# Nanobody edits against small ribosomal subunit protein bS16

The target is small ribosomal subunit protein bS16 from Gammaproteobacteria: MLKIRLSRLGRKKRPFYRVIVTNNLNSRDGKFIEKIGFFDPLKSKKSGIQLNIKRLNHWINFGAKVSKRVSYIIKRNISKDINEK

The starting binder is a nanobody, numbered sequentially along its chain: QVQLVESGGGLVQPRGSLRLSCAASGFTESIILESWYRQAPGKEREMVSTIFVDSRSTNYSDSVKGRFTISRDNAKNTVYLHMNSLKPEDTAVYYCNALYENRVPWGQGTQVTVSS

Predicted starting complex, target first:
Amino acid sequence: MLKIRLSRLGRKKRPFYRVIVTNNLNSRDGKFIEKIGFFDPLKSKKSGIQLNIKRLNHWINFGAKVSKRVSYIIKRNISKDINEK
Amino acid sequence: QVQLVESGGGLVQPRGSLRLSCAASGFTESIILESWYRQAPGKEREMVSTIFVDSRSTNYSDSVKGRFTISRDNAKNTVYLHMNSLKPEDTAVYYCNALYENRVPWGQGTQVTVSS
Repeated sequence: MLKIRLSRLGRKKRPFYRVIVTNNLNSRDGKFIEKIGFFDPLKSKKSGIQLNIKRLNHWINFGAKVSKRVSYIIKRNISKDINEK
Repeated sequence: QVQLVESGGGLVQPRGSLRLSCAASGFTESIILESWYRQAPGKEREMVSTIFVDSRSTNYSDSVKGRFTISRDNAKNTVYLHMNSLKPEDTAVYYCNALYENRVPWGQGTQVTVSS
């Protein structure tokens, strides 16, 4: 089963995440199919998310399950960035 | 429970126009984004356009840029696809979907046929 989820990078006190597509069978810690974005929760100068929308839609079209954390980040960060313009 | 229903498809001449609608019902929380996809006979389904509900930011596939426009009426909870300058290669079943919490509901599709 395909999933779109966060993959933690960075170190203690400086977490940083990739938004990745992974196969549930290769799950835990190793393999992912594609990185489609990243998220910096500490937010240096902006919301800290970048996401390739075309790749997001591609994998959703192929039946990928979007994790709750990814959905939340999309809603919060993209809405905030664009609404401020 | 949650439901997306497409409408507005039909037969149209080349260079004609159509407006597709995708009405959403049964949603108890805000929809995050909605997208149009299409599937021509014998081909894989492909993304057409996406709109983010709160920001109204939009994205289009290269094949429809400049000809199609996605928009949303938040009061009616309905997304539209305005299709102009239609070509025979736009013939397909058009589907909408939504990202809603962590779920991706899909509509059943509406047929668009462009013929000379």

All structures and effects on binding here are computed, and none has been tested by experiment.

1. Introduced into the starting design, I32V and S55R produce no net change in predicted binding. In CDR1, valine keeps isoleucine's packing against target S71, I74 and K75, so the extra carbon seems dispensable. In CDR2, S55 only grazes the target and arginine finds no lasting partner, although binder D54 now meets target I78. Neither edit is kept.

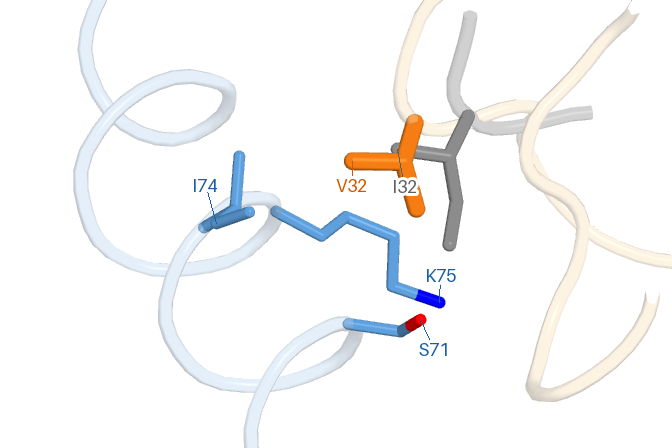
I32V is shown beside target S71, I74 and K75, with the old side chain gray, the new one orange and target residues blue. Dashes in these pictures mark polar contacts in a single prediction; the text goes by what most predictions agree on, which may be fewer bonds.

2. The complex formed by the target and the binder bearing S35R is likely far looser than with the starting design. This CDR1 serine hydrogen bonds to target N57, a helical residue also contacted by binder Y37, M47 and T50. With arginine, the binder can no longer be placed reliably on the target. A long, charged side chain probably cannot fit into so crowded a spot, and the edit is dropped.

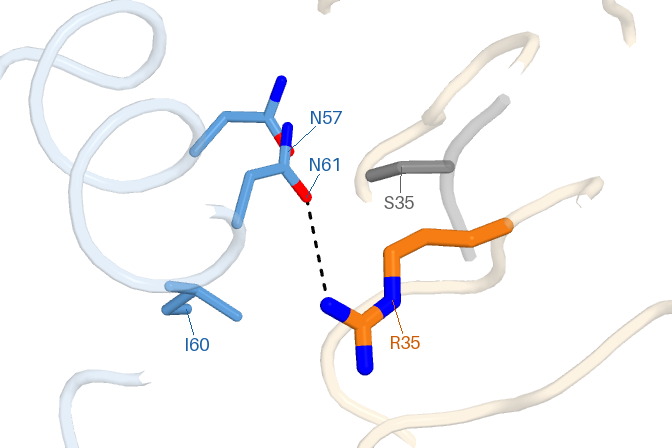
S35R is shown with target N57, I60 and N61.

3. From what the model says, combining E101L and N102I likely diminishes binding. In CDR3, L101 retains the backbone hydrogen bond to target S71 and adds packing on target Y72, while I102 rests against target K68 as asparagine does. These contacts do not explain the loss. Polar side chains may suit this lysine-bearing part of the surface better, but the edits are not tested separately. Both are dropped.

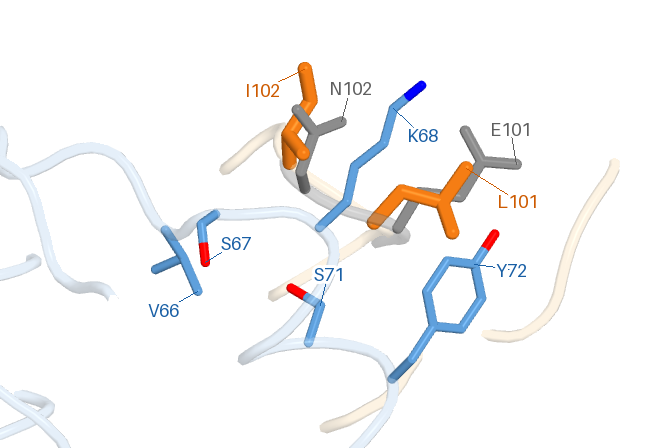
E101L and N102I are shown with target V66, S67, K68, S71 and Y72.

4. Scoring F52V suggests essentially unchanged binding. The CDR2 phenylalanine spans target I53, I74 and I78, whereas the shorter valine reaches only I78. Framework W106 also loses its contact with target N61. The ring seems less important than its hydrophobic surroundings would imply, but removing it brings no advantage, so F52 stays.

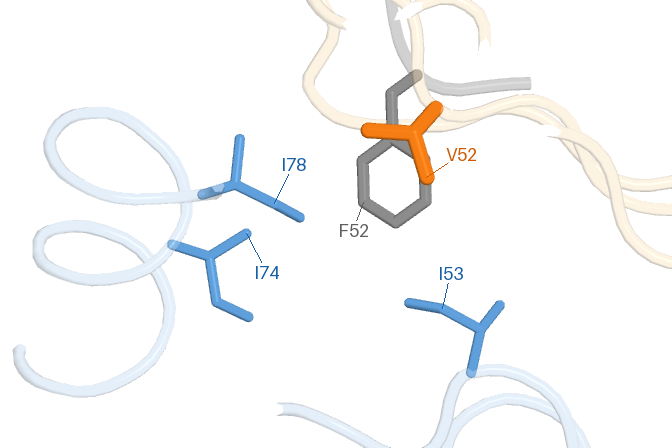
F52V is shown with target I53, I74 and I78.

5. The L33F mutant shows improved predicted binding. Leucine at this CDR1 position hardly reaches target L56, while phenylalanine packs against it. The larger ring probably fills a gap over the target helix and buries more hydrophobic surface. As the only edit, it can take the credit, and this mutant becomes the best design so far.

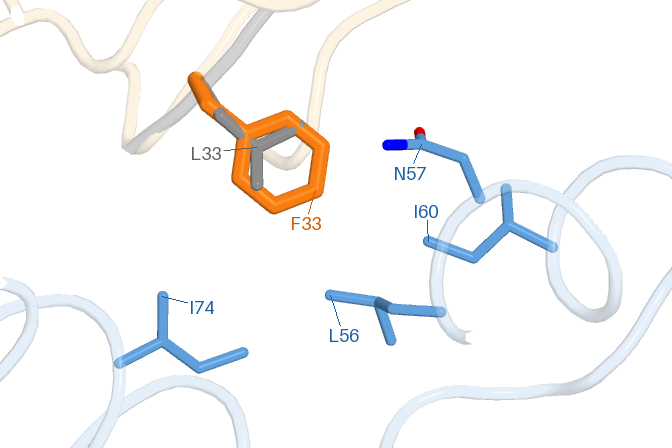
L33F is shown with target L56, N57, I60 and I74.

6. Introduced into the best design so far, D54W produces no net change in predicted binding. The CDR2 aspartate has no stable contact in this background, and tryptophan lies against target S79. Touching a small polar residue probably offers a large ring little hydrophobic burial. The edit is not kept.

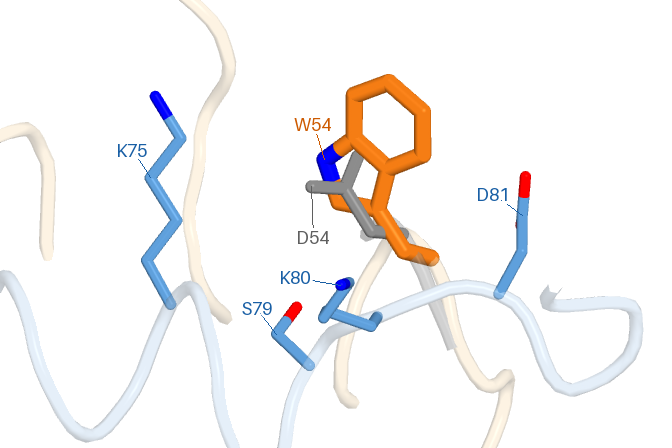
D54W is shown with target K75, S79, K80 and D81.

7. The complex with the binder bearing T50N and L99M is likely looser than with the best design so far. In CDR2, T50 packs on target I53 and hydrogen bonds to target N57, but asparagine only brushes both. Binder Y37 also loses a hydrogen bond to N57, and binder N59 loses its packing on target K54. In CDR3, M99 keeps leucine's contact with target V66 and extends to S71. The disruption around N57 is the more plausible cause, since threonine offers both a methyl and a hydroxyl there, though neither edit is isolated. Both are dropped.

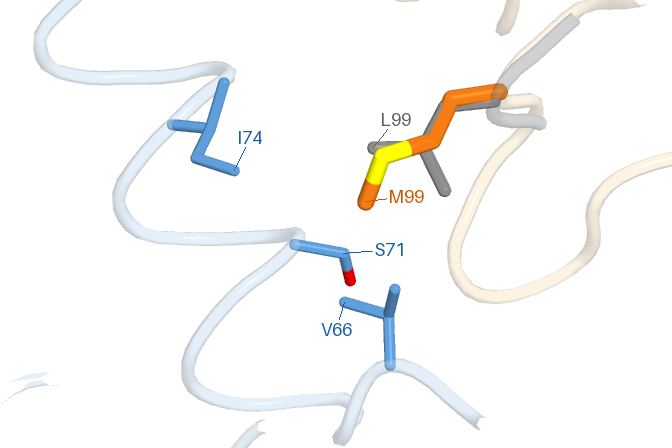
L99M is shown with target V66, S71 and I74.

8. From what the model says, F33S together with T58S likely diminishes binding. Serine at 33 gives up the packing on target L56, while CDR2 position 58 has no lasting contact before or after. Binder S35 and Y37 each lose a hydrogen bond to target N57, and binder N59 comes away from target I53. In light of mutant 5, the ring may both cover L56 and steady its polar neighbors, although T58S could contribute to the loss. Neither edit is kept.

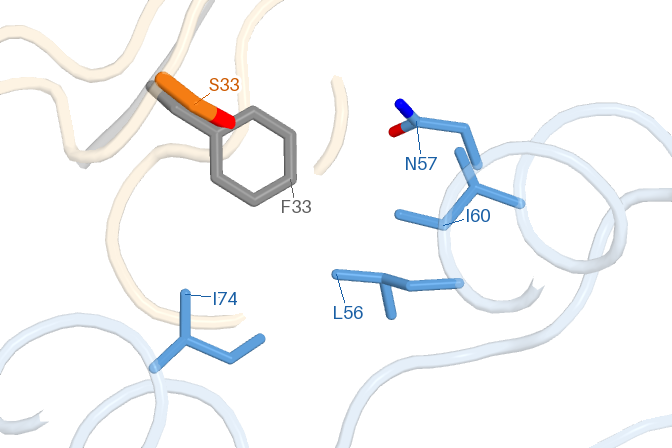
F33S is shown with target L56, N57, I60 and I74.

9. Scoring F52M with N59L suggests about the same binding. In CDR2, methionine keeps the contact with target I78 but lets go of I53. L59 packs on target I53 and K54, as asparagine does, and adds I82. Meanwhile binder S35 loses its hydrogen bond to target N57, and binder T50 no longer packs on I53. The gains and losses may cancel, and both edits are set aside.

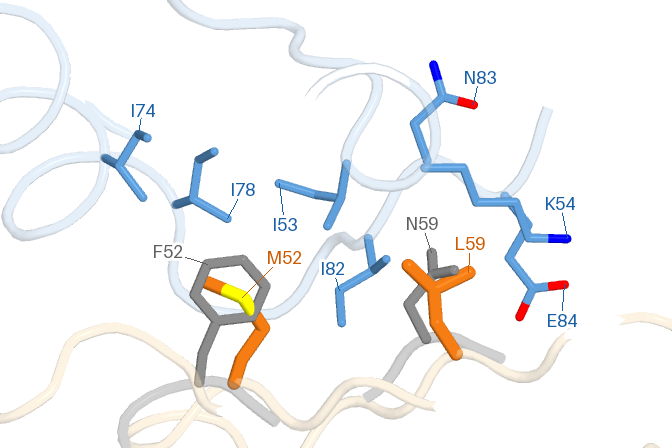
F52M and N59L are shown with target I53, K54, I74, I78, I82, N83 and E84.

10. The mutant with I32V and S35T shows improved predicted binding. V32 stays on target I74 and K75 but leaves S71. T35 preserves the hydrogen bond to target N57 and also packs against it, as its added methyl allows. Binder M47 gains contact with target K54, and binder V53 and D54 with target I78. Because I32V gives no gain in mutant 1, S35T is the likelier source, but it is never tried alone. Both edits carry forward with L33F in the best design so far.

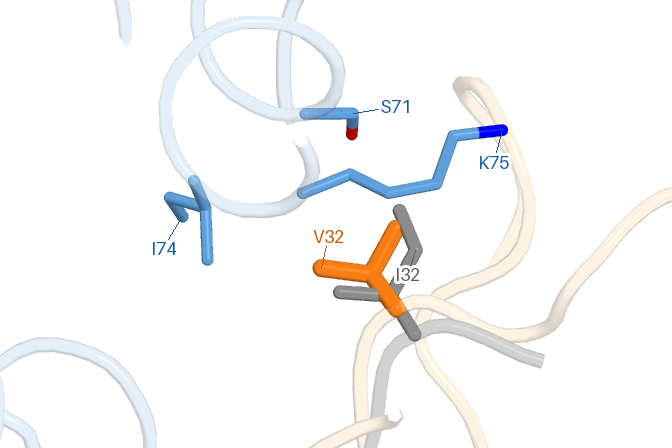
I32V is shown with target S71, I74 and K75.

11. Introduced into the best design so far, S57R and L99W produce a large loss in predicted binding. CDR2 S57 is barely in contact, whereas arginine packs on target I53, I78 and K80 and hydrogen bonds to the backbone of I78 and S79. In CDR3, W99 adds target I60 to leucine's V66 and S71, and binder N59 gains a hydrogen bond to target D81. However, binder F33 leaves target I74, Y37 stops packing on target N57, and R45 loses its backbone hydrogen bond to target N61. One or both bulky side chains may be pushing the binder off its central contacts. The pair is dropped.

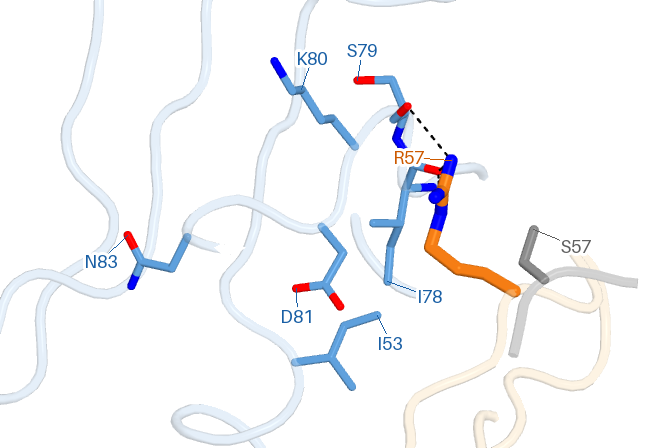
S57R is shown with target I53, I78, S79, K80, D81 and N83.

12. The complex with the binder bearing S55G is likely no different in strength from that with the best design so far. Neither serine nor glycine makes a stable contact from this CDR2 position, and the loss of binder V53's packing on target I78 has no evident cost. The edit is not kept.

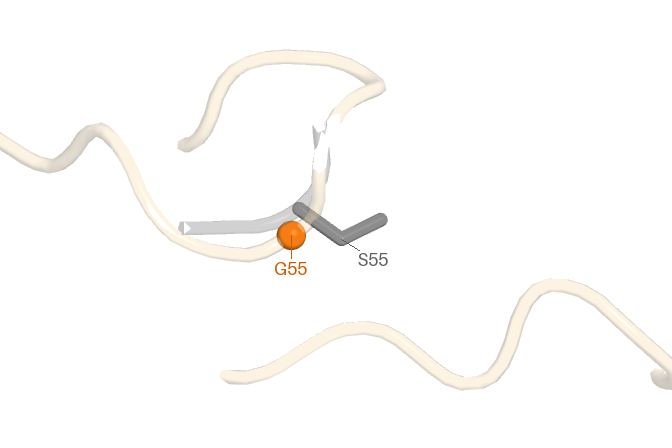
S55G is shown with no target residue near enough to be drawn.

13. From what the model says, D54K likely has no effect on binding. Aspartate packs on target I78 in this background, while lysine merely skims target K75. Binder S57 gains a hydrogen bond to the backbone of target S79, but binder V53 leaves I78, and binder F52 and T58 lose contact with target N83. CDR2 appears to trade contacts without profit, so the edit is set aside.

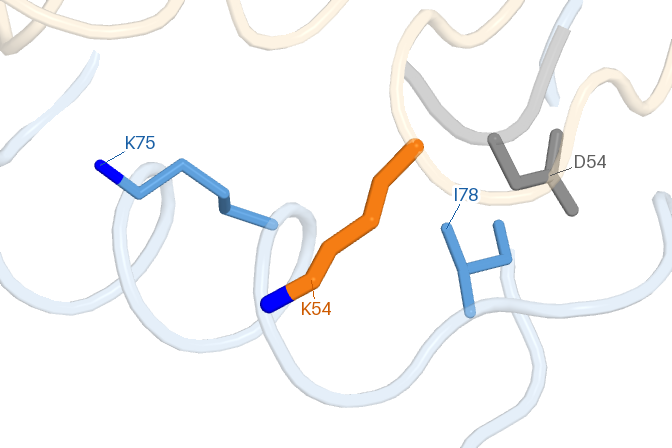
D54K is shown with target K75 and I78.

14. Scoring V32R with T58S suggests far poorer binding. Before the edits, V32 packs on target I74 and K75, and the backbone of binder T58 hydrogen bonds to target N83. The mutant has no dependable bound position, so its contacts cannot be read. Arginine is the stronger suspect: it would put bulk and positive charge beside target K75 and R76, and mutant 8 still docks with T58S. Both edits are dropped.

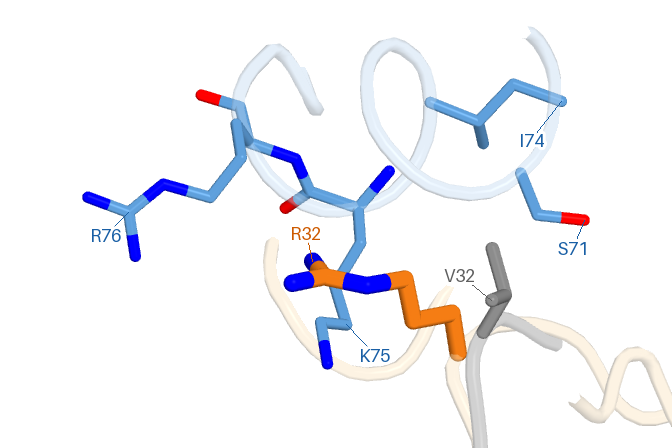
V32R is shown with target S71, I74, K75 and R76, with the mutant laid onto the earlier design's pose.

15. The mutant with S30D and S55G shows unchanged predicted binding. In CDR1, S30 scarcely meets target K75, and aspartate forms a salt bridge with it. G55 again makes no lasting contact, and binder V53 leaves target I78. Since S55G alone is also neutral, the salt bridge seems to add little, perhaps because it barely repays the water displaced from both charges. Neither edit is kept.

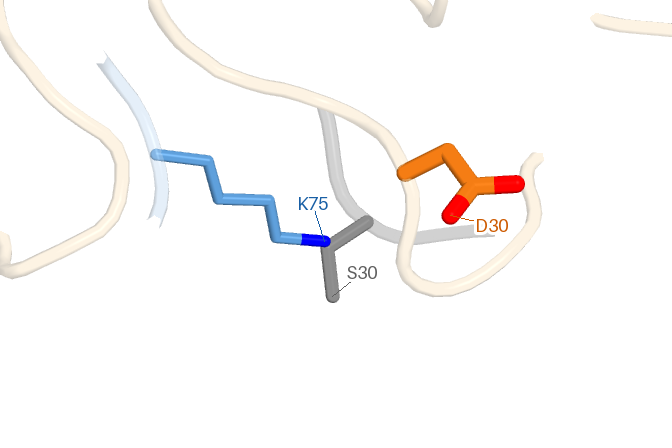
S30D is shown with target K75.

16. Introduced together into the best design so far, D54K and S55G produce a gain in predicted binding. Where aspartate meets only target I78, the binder's new lysine lies along target R76, N77 and I78, and G55 just touches I78. Binder F52 shifts from target I78 and N83 to L51 and S79, binder V53 leaves I78, and binder S57 hydrogen bonds to the backbone of S79. Each edit is neutral alone in mutants 12 and 13, so the gain belongs to the pair. Glycine's flexibility may let CDR2 settle so that the long lysine chain can pack. Both edits are kept.

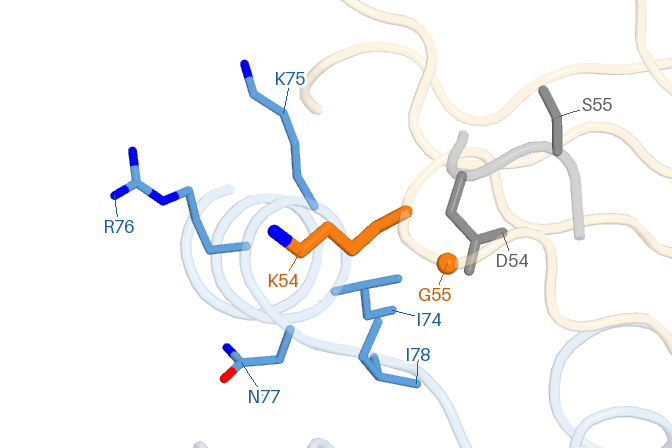
D54K and S55G are shown with target I74, K75, R76, N77 and I78.

Mutant 16 is the best design overall. It carries I32V, L33F, S35T, D54K and S55G, has a confidently modeled interface, and is predicted to bind far better than the starting design.

Its sequence is: QVQLVESGGGLVQPRGSLRLSCAASGFTESIVFETWYRQAPGKEREMVSTIFVKGRSTNYSDSVKGRFTISRDNAKNTVYLHMNSLKPEDTAVYYCNALYENRVPWGQGTQVTVSS

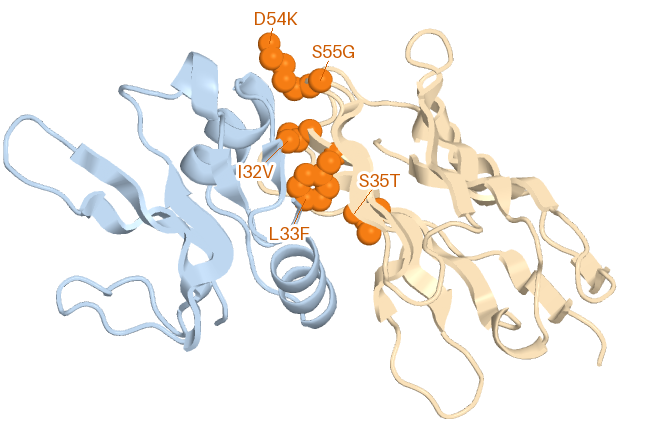
The whole final complex is shown with the target pale blue, the binder pale orange and the side chains that differ from the start as orange spheres.

The predictions favor a binder that fits closely around the target helix bearing N57 and N61. Binder T35, Y37 and T50 hydrogen bond to N57, while R45 and W106 meet N61. Small hydroxyl-bearing side chains suit binder positions 35 and 50, and the framework contacts are present throughout the starting and final designs but untested by edits. Next to this polar center, the favored arrangement is an aromatic ring at binder 33 over target L56, I60 and I74, with a compact aliphatic residue at 32 against I74 and K75.

In CDR2, position 52 accepts several hydrophobic side chains, and lysine at 54 is favored when paired with glycine at 55. In CDR3, the predictions favor retaining L99 against target V66 and the polar pair E101 and N102 near S71 and K68.

The changes to avoid are arginine at binder 35, probably arginine at 32, added bulk at 57 and 99 together, and edits that loosen the hold on target N57 without compensation. Extra contacts at the rim, even a salt bridge, do not by themselves promise better predicted binding.